The target was a PDZ domain-containing protein from Nephilidae.

Target sequence: MSAKCIWVQLNGPPWGFRMKEEIKGDGASLVVSRVNSKGREQGLKEGDRVLSVNGQPTAEMTHADAQRVIRESSSGIELQIERYSI

Starting antibody Fv, numbered sequentially along each chain: VH: QVQLVQSGAEVKETGESLNISCKVSGNSSTYYTVSWVRQMPGNGLEWMGRIFVADSDTNYRPSFQGHVTISADKSTSTAYLQWRSLKASDTAMYYCARPVVVRIPGTGSSHLTFIWGQGTMVTVSS VL: EIVMTQSPLTLPVTPGAPASISCRSSQSLLDDDGYNYLDWYLQKPGQSPQLLIYLVSNRASGVPDRFSGSGSGTDFTLKISRVEAEDVGVYYCMQSLFDYDFGQGTRLEIK

Predicted complex (target, then binder):
């Protein structure tokens, strides 16, 4: 199993996904919890870990702030995500 | 403006391999998907799966998993639908389709809808 | 997978008459963003499918206003107020919430 980093470009609201904070052994992260077809077509999957929003690492922001930046955007956003593959 | 051009019609026998193509032009990036849709003779449309061109991540309708292979070459903006061994039941029209953004009138919101290639007729005789 | 059921499957219509096509889904297409993810496509004879209506009621560019869509949740309707000869073809509803599923298609014919 390997992890890979993927850039995802979302073209406008509705964004086609939800996030939740997920706590695993080493800490908390923002994880994509639900994706509809719009989100999937733009490259998101459930389980993706959100590493950055518009180039800003989520480690440098609160998870609430990261969610607010996405929710309040009226134009496209760029996400970097980490995904595990089988 | 985005356009999809598919390879030409194919007449094959059972057990032969086949690779049909879908060239996508007018894209500004590799951040898009290509879906394949089957239309069996006299029947409706059936989504088979898609590939995200930038990283070749594929998703199949479960009934097609393992029966066809979807691939892409991002350097040529071309997606492929491949069979290792054709069956007579593979006789159908095959469309590629690619989401494009449409605006929702009176809002700042958008939706993704398909634009379609011209279709590739595949005929498999037994 | 969401089962999409259209009726009727064949619809013969006199030119100038209204037409109505029903589409029902096995699950609600209403997402928590407030949109119903139901689109309509038209496949004219010998052609690829083309977008007709998206998100229930929005007409695609170039689609005449005699076409209208309505519905929510699991029940949707496409209406043509006055059928013209150029409207002949097969009409498909498609859910676009959980990947894609099409209805069986409704063949509109001039009688």
């Amino acid at each position: 199993m390997s992890a890979k980093c993927i850039w995802v470009q979302l073209n406008g609201p509705p964004w086609g996904f939800r996030m939740k904070e997920e706590i695993k052994g080493d800490g908390a992260s923002l994880v994509v919890s639900r994706v509809n077809s719009k989100g999937r077509e733009q490259g998101l999957k459930e389980g993706d870990r959100v590493l950055s929003v518009n180039g800003q690492p989520t480690a440098e922001m609160t998870h609430a702030d990261a969610q607010r930046v996405i929710r309040e955007s009226s134009s496209g956003i760029e996400l970097q995500i980490e995904r595990y593959s089988i | 403006q985005v356009q999809l051009v598919q390879s030409g019609a194919e007449v094959k026998e059972t057990g032969e391999s086949l690779n049909i193509s879908c060239k996508v032009s007018g894209n500004s990036s590799t951040y898009y998907t290509v879906s394949w849709v089957r239309q069996m003779p006299g029947n409706g449309l059936e989504w088979m799966g898609r590939i995200f061109v930038a990283d070749s991540d594929t998703n199949y309708r479960p009934s097609f998993q393992g029966h066809v292979t979807i691939s892409a070459d991002k350097s040529t903006s071309t997606a492929y639908l491949q069979w290792r061994s054709l069956k007579a039941s593979d006789t159908a029209m095959y469309y590629c389709a690619r989401p494009v953004v449409v605006r929702i009138p009176g809002t700042g919101s958008s939706h993704l809808t398909f634009i379609w290639g011209q279709g590739t007729m595949v005929t498999v005789s037994s | 997978e969401i089962v999409m059921t259209q009726s009727p499957l064949t619809l013969p219509v006199t030119p100038g008459a209204p037409a109505s096509i029903s589409c029902r889904s096995s699950q609600s297409l209403l997402d928590d963003d407030g949109y119903n993810y139901l689109d309509w496509y038209l496949q004219k004879p010998g052609q690829s499918p083309q977008l007709l209506i998206y998100l229930v009621s929005n007409r695609a560019s170039g689609v005449p206003d005699r076409f209208s869509g309505s519905g929510s949740g699991t029940d949707f309707t496409l209406k043509i107020s006055r059928v013209e000869a150029e409207d002949v073809g097969v009409y498909y509803c498609m859910q676009s919430l959980f990947d894609y599923d099409f209805g069986q298609g409704t063949r509109l014919e001039i009688k």

All structures and binding outcomes described here came from computation, and none was measured.

## Heavy Thr33 to Lys

Heavy Thr33, in CDR-H1, hydrogen-bonded to and packed against Glu41 on a target helix. The Lys mutant was predicted to perform far worse than the starting design, which remained the current lead. It could not be placed reliably on the target. Although Lys complements Glu in charge, it may have been too long for this spot.

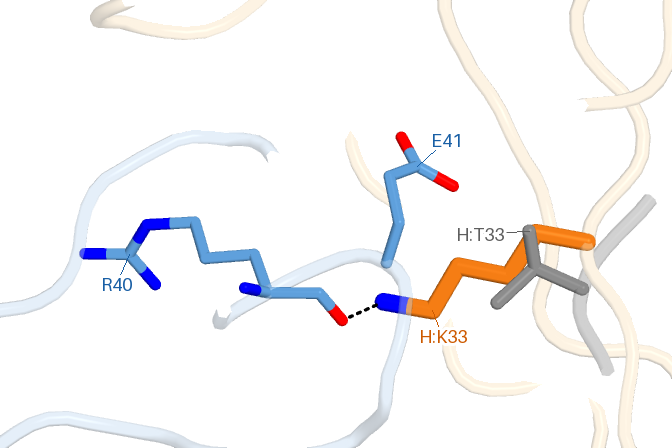
Heavy Thr33 to Lys, with the old side chain in gray, the new one in orange and target Arg40 and Glu41 in blue. These views use one predicted model apiece and draw its polar contacts as dashes; the text goes by what most predictions agree on, which may be fewer bonds.

## Heavy Thr113 to Pro

Heavy Thr113, in CDR-H3, had no stable contact with the target. In the model, Pro probably enhanced recognition, and this mutant became the current lead. Pro made no stable contact either, but heavy Ser110 gained a hydrogen bond to the target's Asn11 backbone, while a few packing contacts disappeared. Proline restricts the backbone, so it may have steadied the loop in a useful shape.

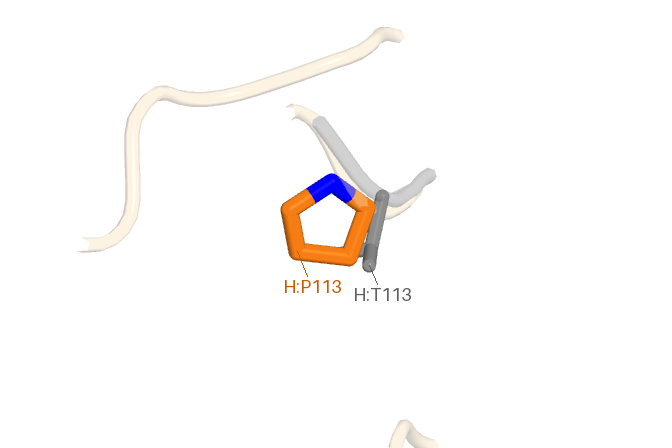
Heavy Thr113 to Pro, with no target residue near enough to draw.

## Heavy Leu112 to Asp

Heavy Leu112, in CDR-H3, packed against Lys38 and Gln42 of the target helix. The mutation to Asp was predicted to reduce affinity sharply and was dropped. No dependable pose emerged. A short, charged side chain probably could not replace the leucine's nonpolar packing, even with a lysine nearby.

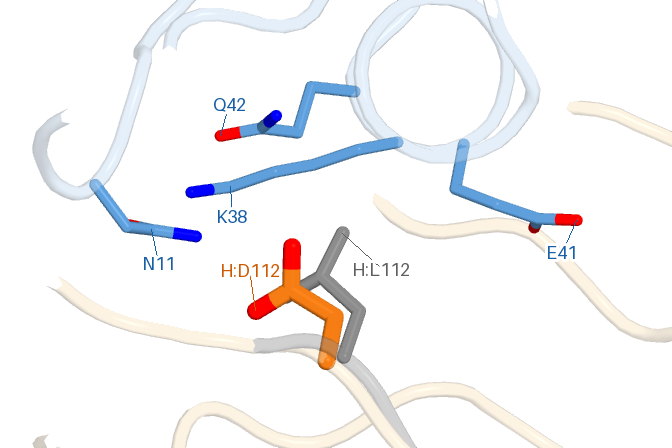
Heavy Leu112 to Asp, shown with target Asn11, Lys38, Glu41 and Gln42.

## Light Tyr100 to Leu

Light Tyr100, in CDR-L3, hydrogen-bonded to target Glu41 and packed against it. The Leu mutant was modelled as probably a worse binder than the current lead. Leu only grazed target Ser37 and Glu41, and light Leu97 lost a hydrogen bond to target Ser37. The tyrosine's reach and hydroxyl likely mattered, since Leu offers a carboxylate no donor.

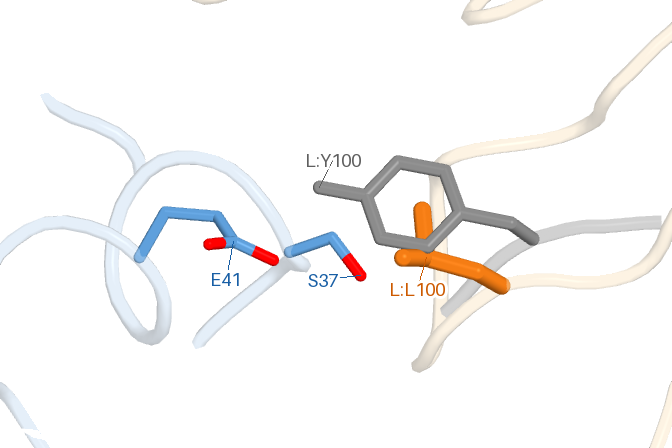
Light Tyr100 to Leu, shown with target Ser37 and Glu41.

## Heavy Leu112 to Val

Val next replaced heavy Leu112, which lay against target Lys38 and Gln42. The prediction was a large loss of binding, so Leu stayed. Val kept the packing on Lys38 but lost Gln42. Together with the Asp mutant, this suggested that the position needed length as well as nonpolar character.

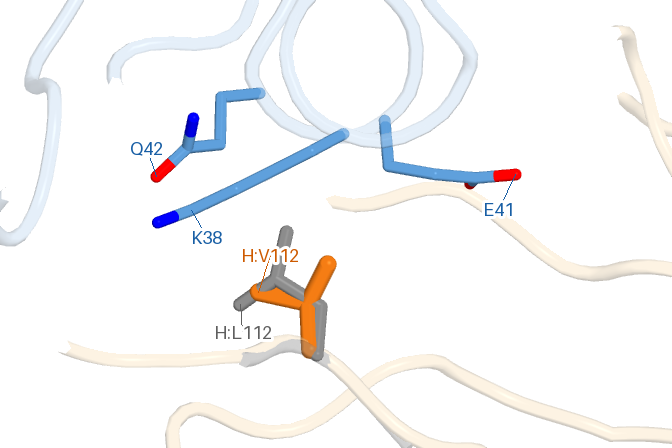
Heavy Leu112 to Val, shown with target Lys38, Glu41 and Gln42.

## Heavy Arg103 to Phe

Heavy Arg103, in CDR-H3, hydrogen-bonded to the backbone of Asn11 in a target loop. The Phe form was predicted to perform better than the current lead and took its place. Phe made only slight contact with Asn11, so the contacts did not explain the gain. Removing a flexible, charged side chain that is costly to desolvate may have helped.

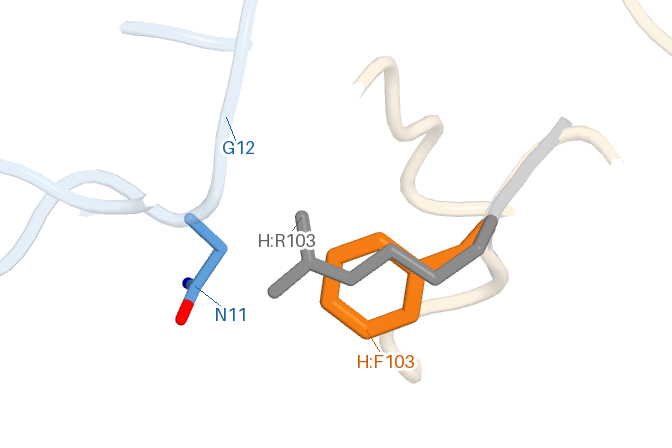
Heavy Arg103 to Phe, shown with target Asn11 and Gly12.

## Light Tyr37 to Leu

Light Tyr37, in CDR-L1, hydrogen-bonded to target Asn36. According to the model, Leu probably impaired recognition, and it was not kept. Leu scarcely reached target Pro14 and Asn36, and light Asp31 lost its bonds to target Arg34 and Asn36. The tyrosine seemed to support a polar network extending beyond its own hydrogen bond.

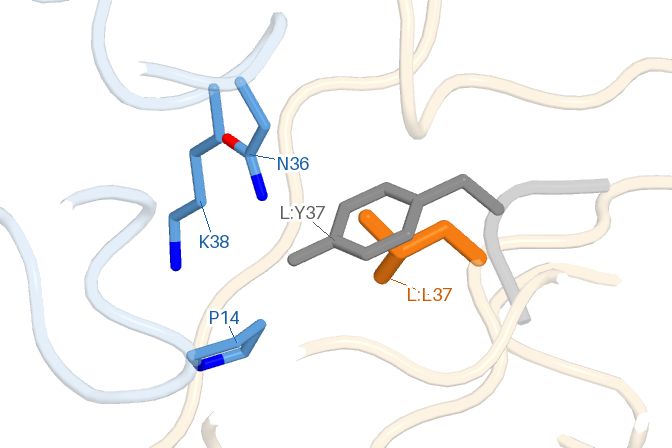
Light Tyr37 to Leu, shown with target Pro14, Asn36 and Lys38.

## Light Phe98 to Leu

In the current lead, light Phe98 of CDR-L3 only brushed target Ser37 and Arg40. The mutation to Leu was predicted to be affinity-neutral, and Phe was retained. Leu98 hydrogen-bonded to Ser37 through its backbone. That bond requires no particular side chain, and the aromatic ring apparently contributed little.

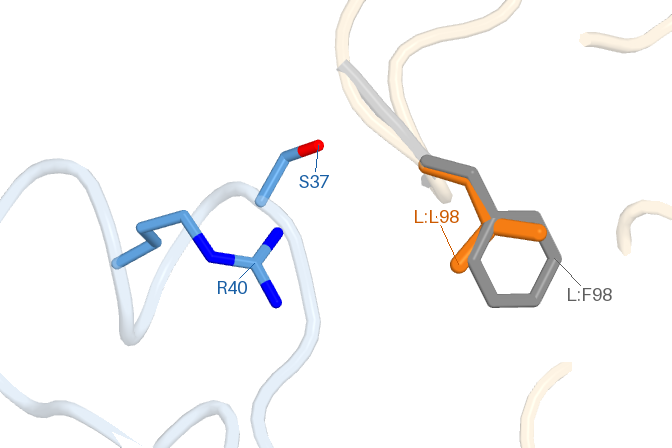
Light Phe98 to Leu, shown with target Ser37 and Arg40.

## Light Asp31 to Asn

Light Asp31, in CDR-L1, formed a salt bridge with Arg34 on a target strand and a hydrogen bond with target Asn36. The Asn mutant was computed to be probably a weaker binder and was set aside. Asn kept only a faint contact with Asn36, and light Tyr37 lost its bond to that residue too. Since Asn is about the size of Asp, the missing charge was the likely cause.

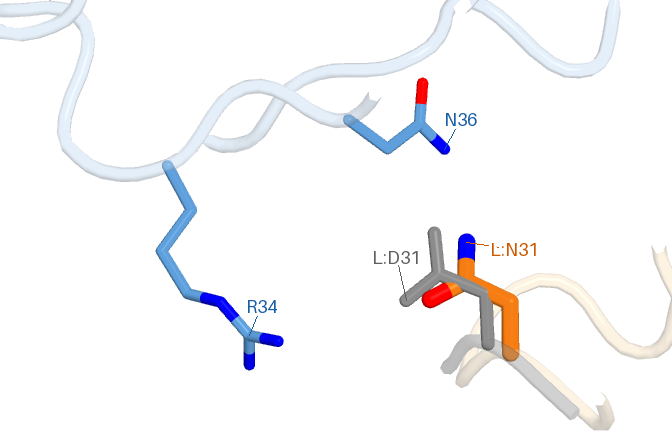
Light Asp31 to Asn, shown with target Arg34 and Asn36.

## Heavy Thr33 to Asp

Heavy Thr33, still hydrogen-bonded to and packed against target Glu41, was changed to Asp. The predicted call was little effect on binding, and the current lead stood. The pose shifted, with Asp packing on target Ser37 and forming a salt bridge with target Arg40. Meanwhile, the bridges from heavy Arg50 to target Glu41 and from heavy Asp57 to target Lys45 broke. Repulsion from Glu41 may have driven this roughly even trade.

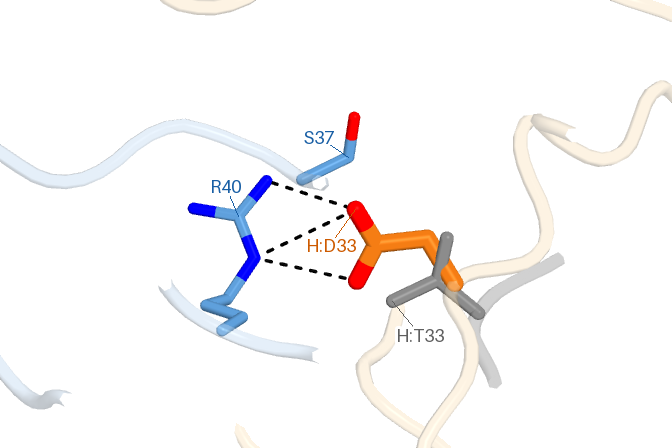
Heavy Thr33 to Asp, with the old binder laid onto the new pose and target Ser37 and Arg40 drawn.

## Heavy Leu112 to Asp, with Phe103

Heavy Leu112, packed against target Lys38 and Gln42, was again mutated to Asp, now alongside heavy Phe103. This form was predicted to perform far worse than the current lead and was discarded. Asp made only glancing contact with target Asn11, Lys38 and Gln42, and heavy Ser110 lost its bond to the Asn11 backbone. Leucine's packing may also have helped seat the neighbouring part of the loop.

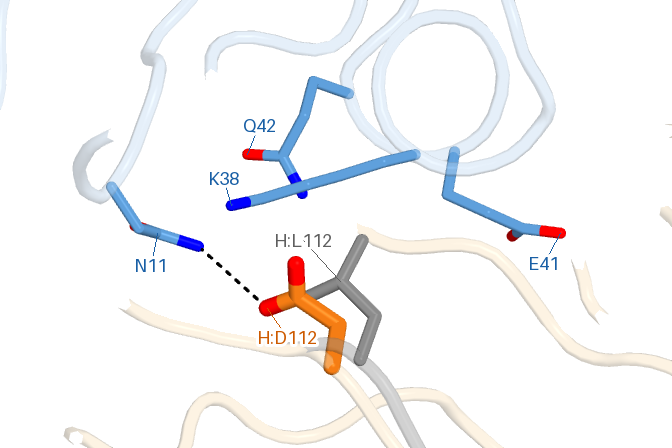
Heavy Leu112 to Asp, drawn with target Asn11, Lys38, Glu41 and Gln42.

## Light Leu97 to Pro

Light Leu97, in CDR-L3, packed on target Asn36 and made two backbone hydrogen bonds with target Ser37. In the model, Pro probably impaired recognition severely, so Leu remained. Pro lost both bonds and the packing, and light Tyr37 let go of Asn36. Proline lacks a backbone NH and constrains the chain, which likely spoiled this close pairing.

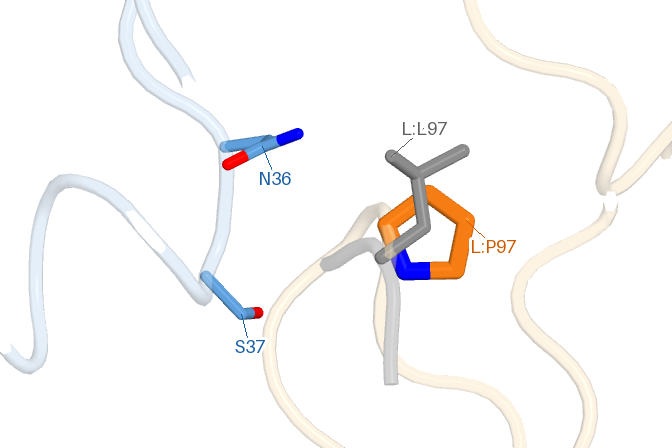
Light Leu97 to Pro, shown with target Asn36 and Ser37.

## Light Ser96 to Thr

Light Ser96, in CDR-L3, had only marginal contact with target Ser37. Thr was classed as affinity-neutral in the prediction and was not carried forward. Its contact was just as marginal, although light Asp99 lost a salt bridge to target Arg40. An extra methyl group seemed to matter little here.

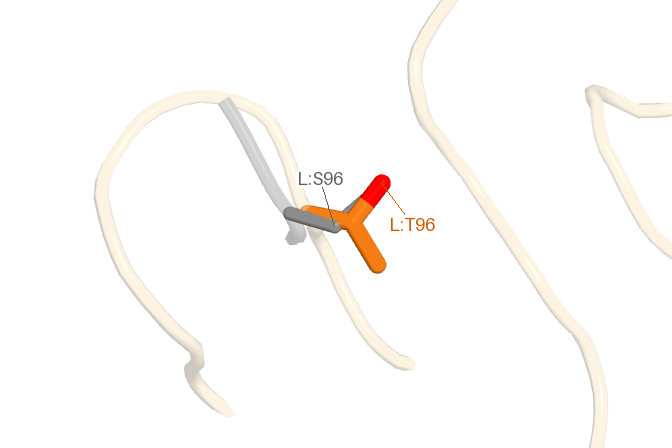
Light Ser96 to Thr, with no target residue close enough to draw.

## Heavy Thr33 to Ser

Ser was the next substitute for heavy Thr33, with its hydrogen bond and packing on target Glu41. The model rated it as probably a better binder, and it became the current lead. Ser kept the hydrogen bond without the packing. Heavy Tyr31 gained a hydrogen bond to target Arg40 and packed on target Gly43, while heavy Phe52 packed on Arg40. Dropping the methyl may have let these neighbours settle closer, consistent with a site too tight for Lys.

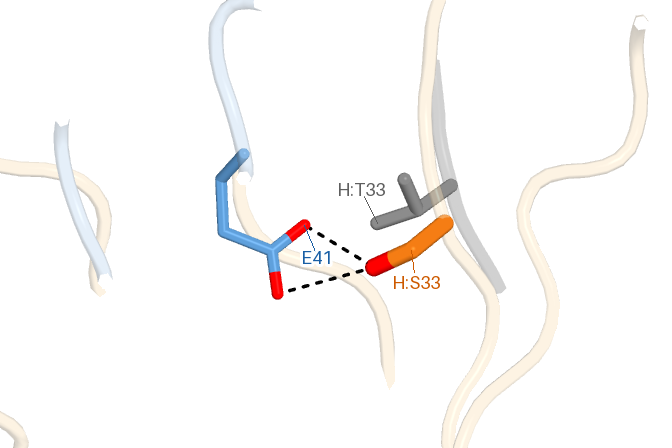
Heavy Thr33 to Ser, shown with target Glu41.

## Heavy Ser110 to Thr

Heavy Ser110, in CDR-H3, hydrogen-bonded to the backbones of target Gly12 and Pro13 and twice to target Lys38. Thr was predicted to make no real difference to binding, and Ser stayed. Thr preserved all these bonds and added packing on target Asn11 and Gly12, but heavy Phe103 and Leu112 each lost a packing contact. The shared hydroxyl and backbone probably did the important work.

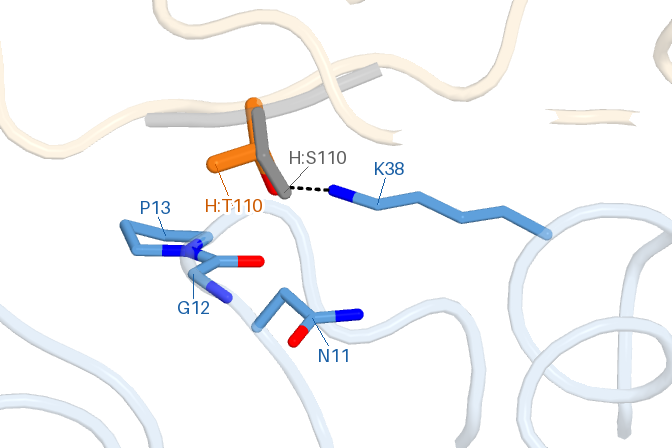
Heavy Ser110 to Thr, shown with target Asn11, Gly12, Pro13 and Lys38.

## Heavy Ser109 to Tyr

Heavy Ser109, in CDR-H3, hydrogen-bonded to the backbone of target Pro13. The Tyr form was predicted to perform on a par with the current lead and was not adopted. Tyr gave up that bond and packed on target Pro13 and Pro14. Aromatic rings sit well against prolines, which may have offset the loss.

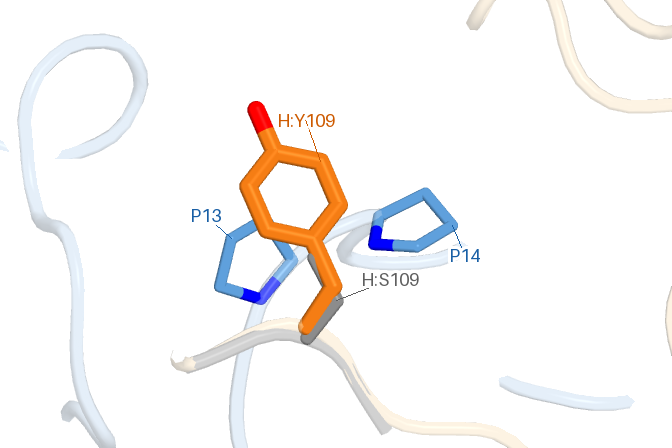
Heavy Ser109 to Tyr, shown with target Pro13 and Pro14.

## Light Tyr35 to Val

Light Tyr35, in CDR-L1, packed on target Pro14. According to the model, Val probably left recognition intact, and the current lead was unchanged. Val also packed on Pro14, suggesting that a modest nonpolar surface was enough.

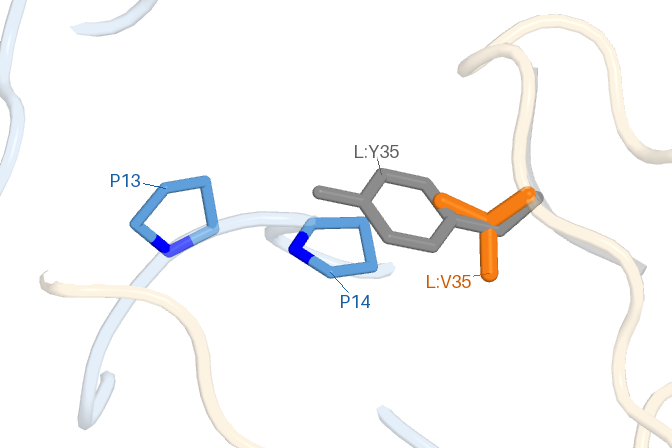
Light Tyr35 to Val, shown with target Pro13 and Pro14.

## The final design

The best design carried three heavy-chain mutations: Thr113 to Pro, Arg103 to Phe and Thr33 to Ser. It was predicted to bind far better than the starting antibody, with a confidently modelled interface.

Final sequence: VH: QVQLVQSGAEVKETGESLNISCKVSGNSSTYYSVSWVRQMPGNGLEWMGRIFVADSDTNYRPSFQGHVTISADKSTSTAYLQWRSLKASDTAMYYCARPVVVFIPGTGSSHLPFIWGQGTMVTVSS VL: EIVMTQSPLTLPVTPGAPASISCRSSQSLLDDDGYNYLDWYLQKPGQSPQLLIYLVSNRASGVPDRFSGSGSGTDFTLKISRVEAEDVGVYYCMQSLFDYDFGQGTRLEIK

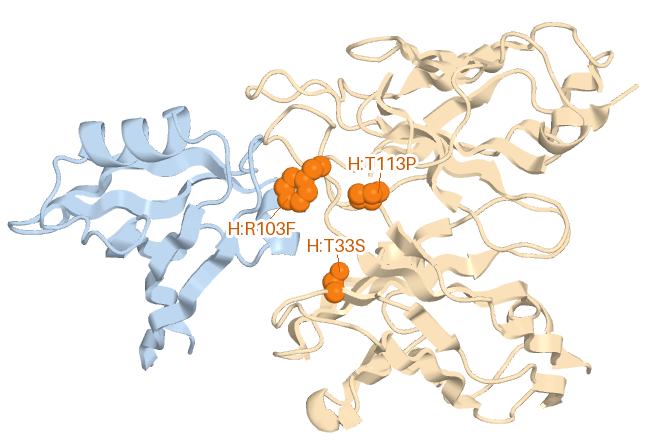
The final complex, with the target in pale blue, the binder in pale orange and the mutated side chains as orange spheres.

## What the predictions favored

On the target helix, the predictions favored surrounding Glu41 with a small hydroxyl at heavy 33, a tyrosine at light 100 and the salt bridge from heavy Arg50. Target Lys38 and Gln42 called for the nonpolar reach of heavy Leu112, and target Ser37 for backbone pairing with light Leu97. Target Arg34 and Asn36 were best served by a negative charge at light 31 and a tyrosine at light 37.

Along the target loop from Asn11 to Pro14, Ser and Thr both suited heavy 110, and Phe was preferred to Arg at heavy 103. Pro was favored at heavy 113, away from direct contact. Heavy 109 and light 35, 96 and 98 each tolerated the one substitution tried.

The changes to avoid, by these predictions, were above all Lys at heavy 33, a shorter or acidic residue at heavy 112 and Pro at light 97. Removing the charge at light 31, or trading the tyrosine at light 37 or 100 for Leu, was also disfavored.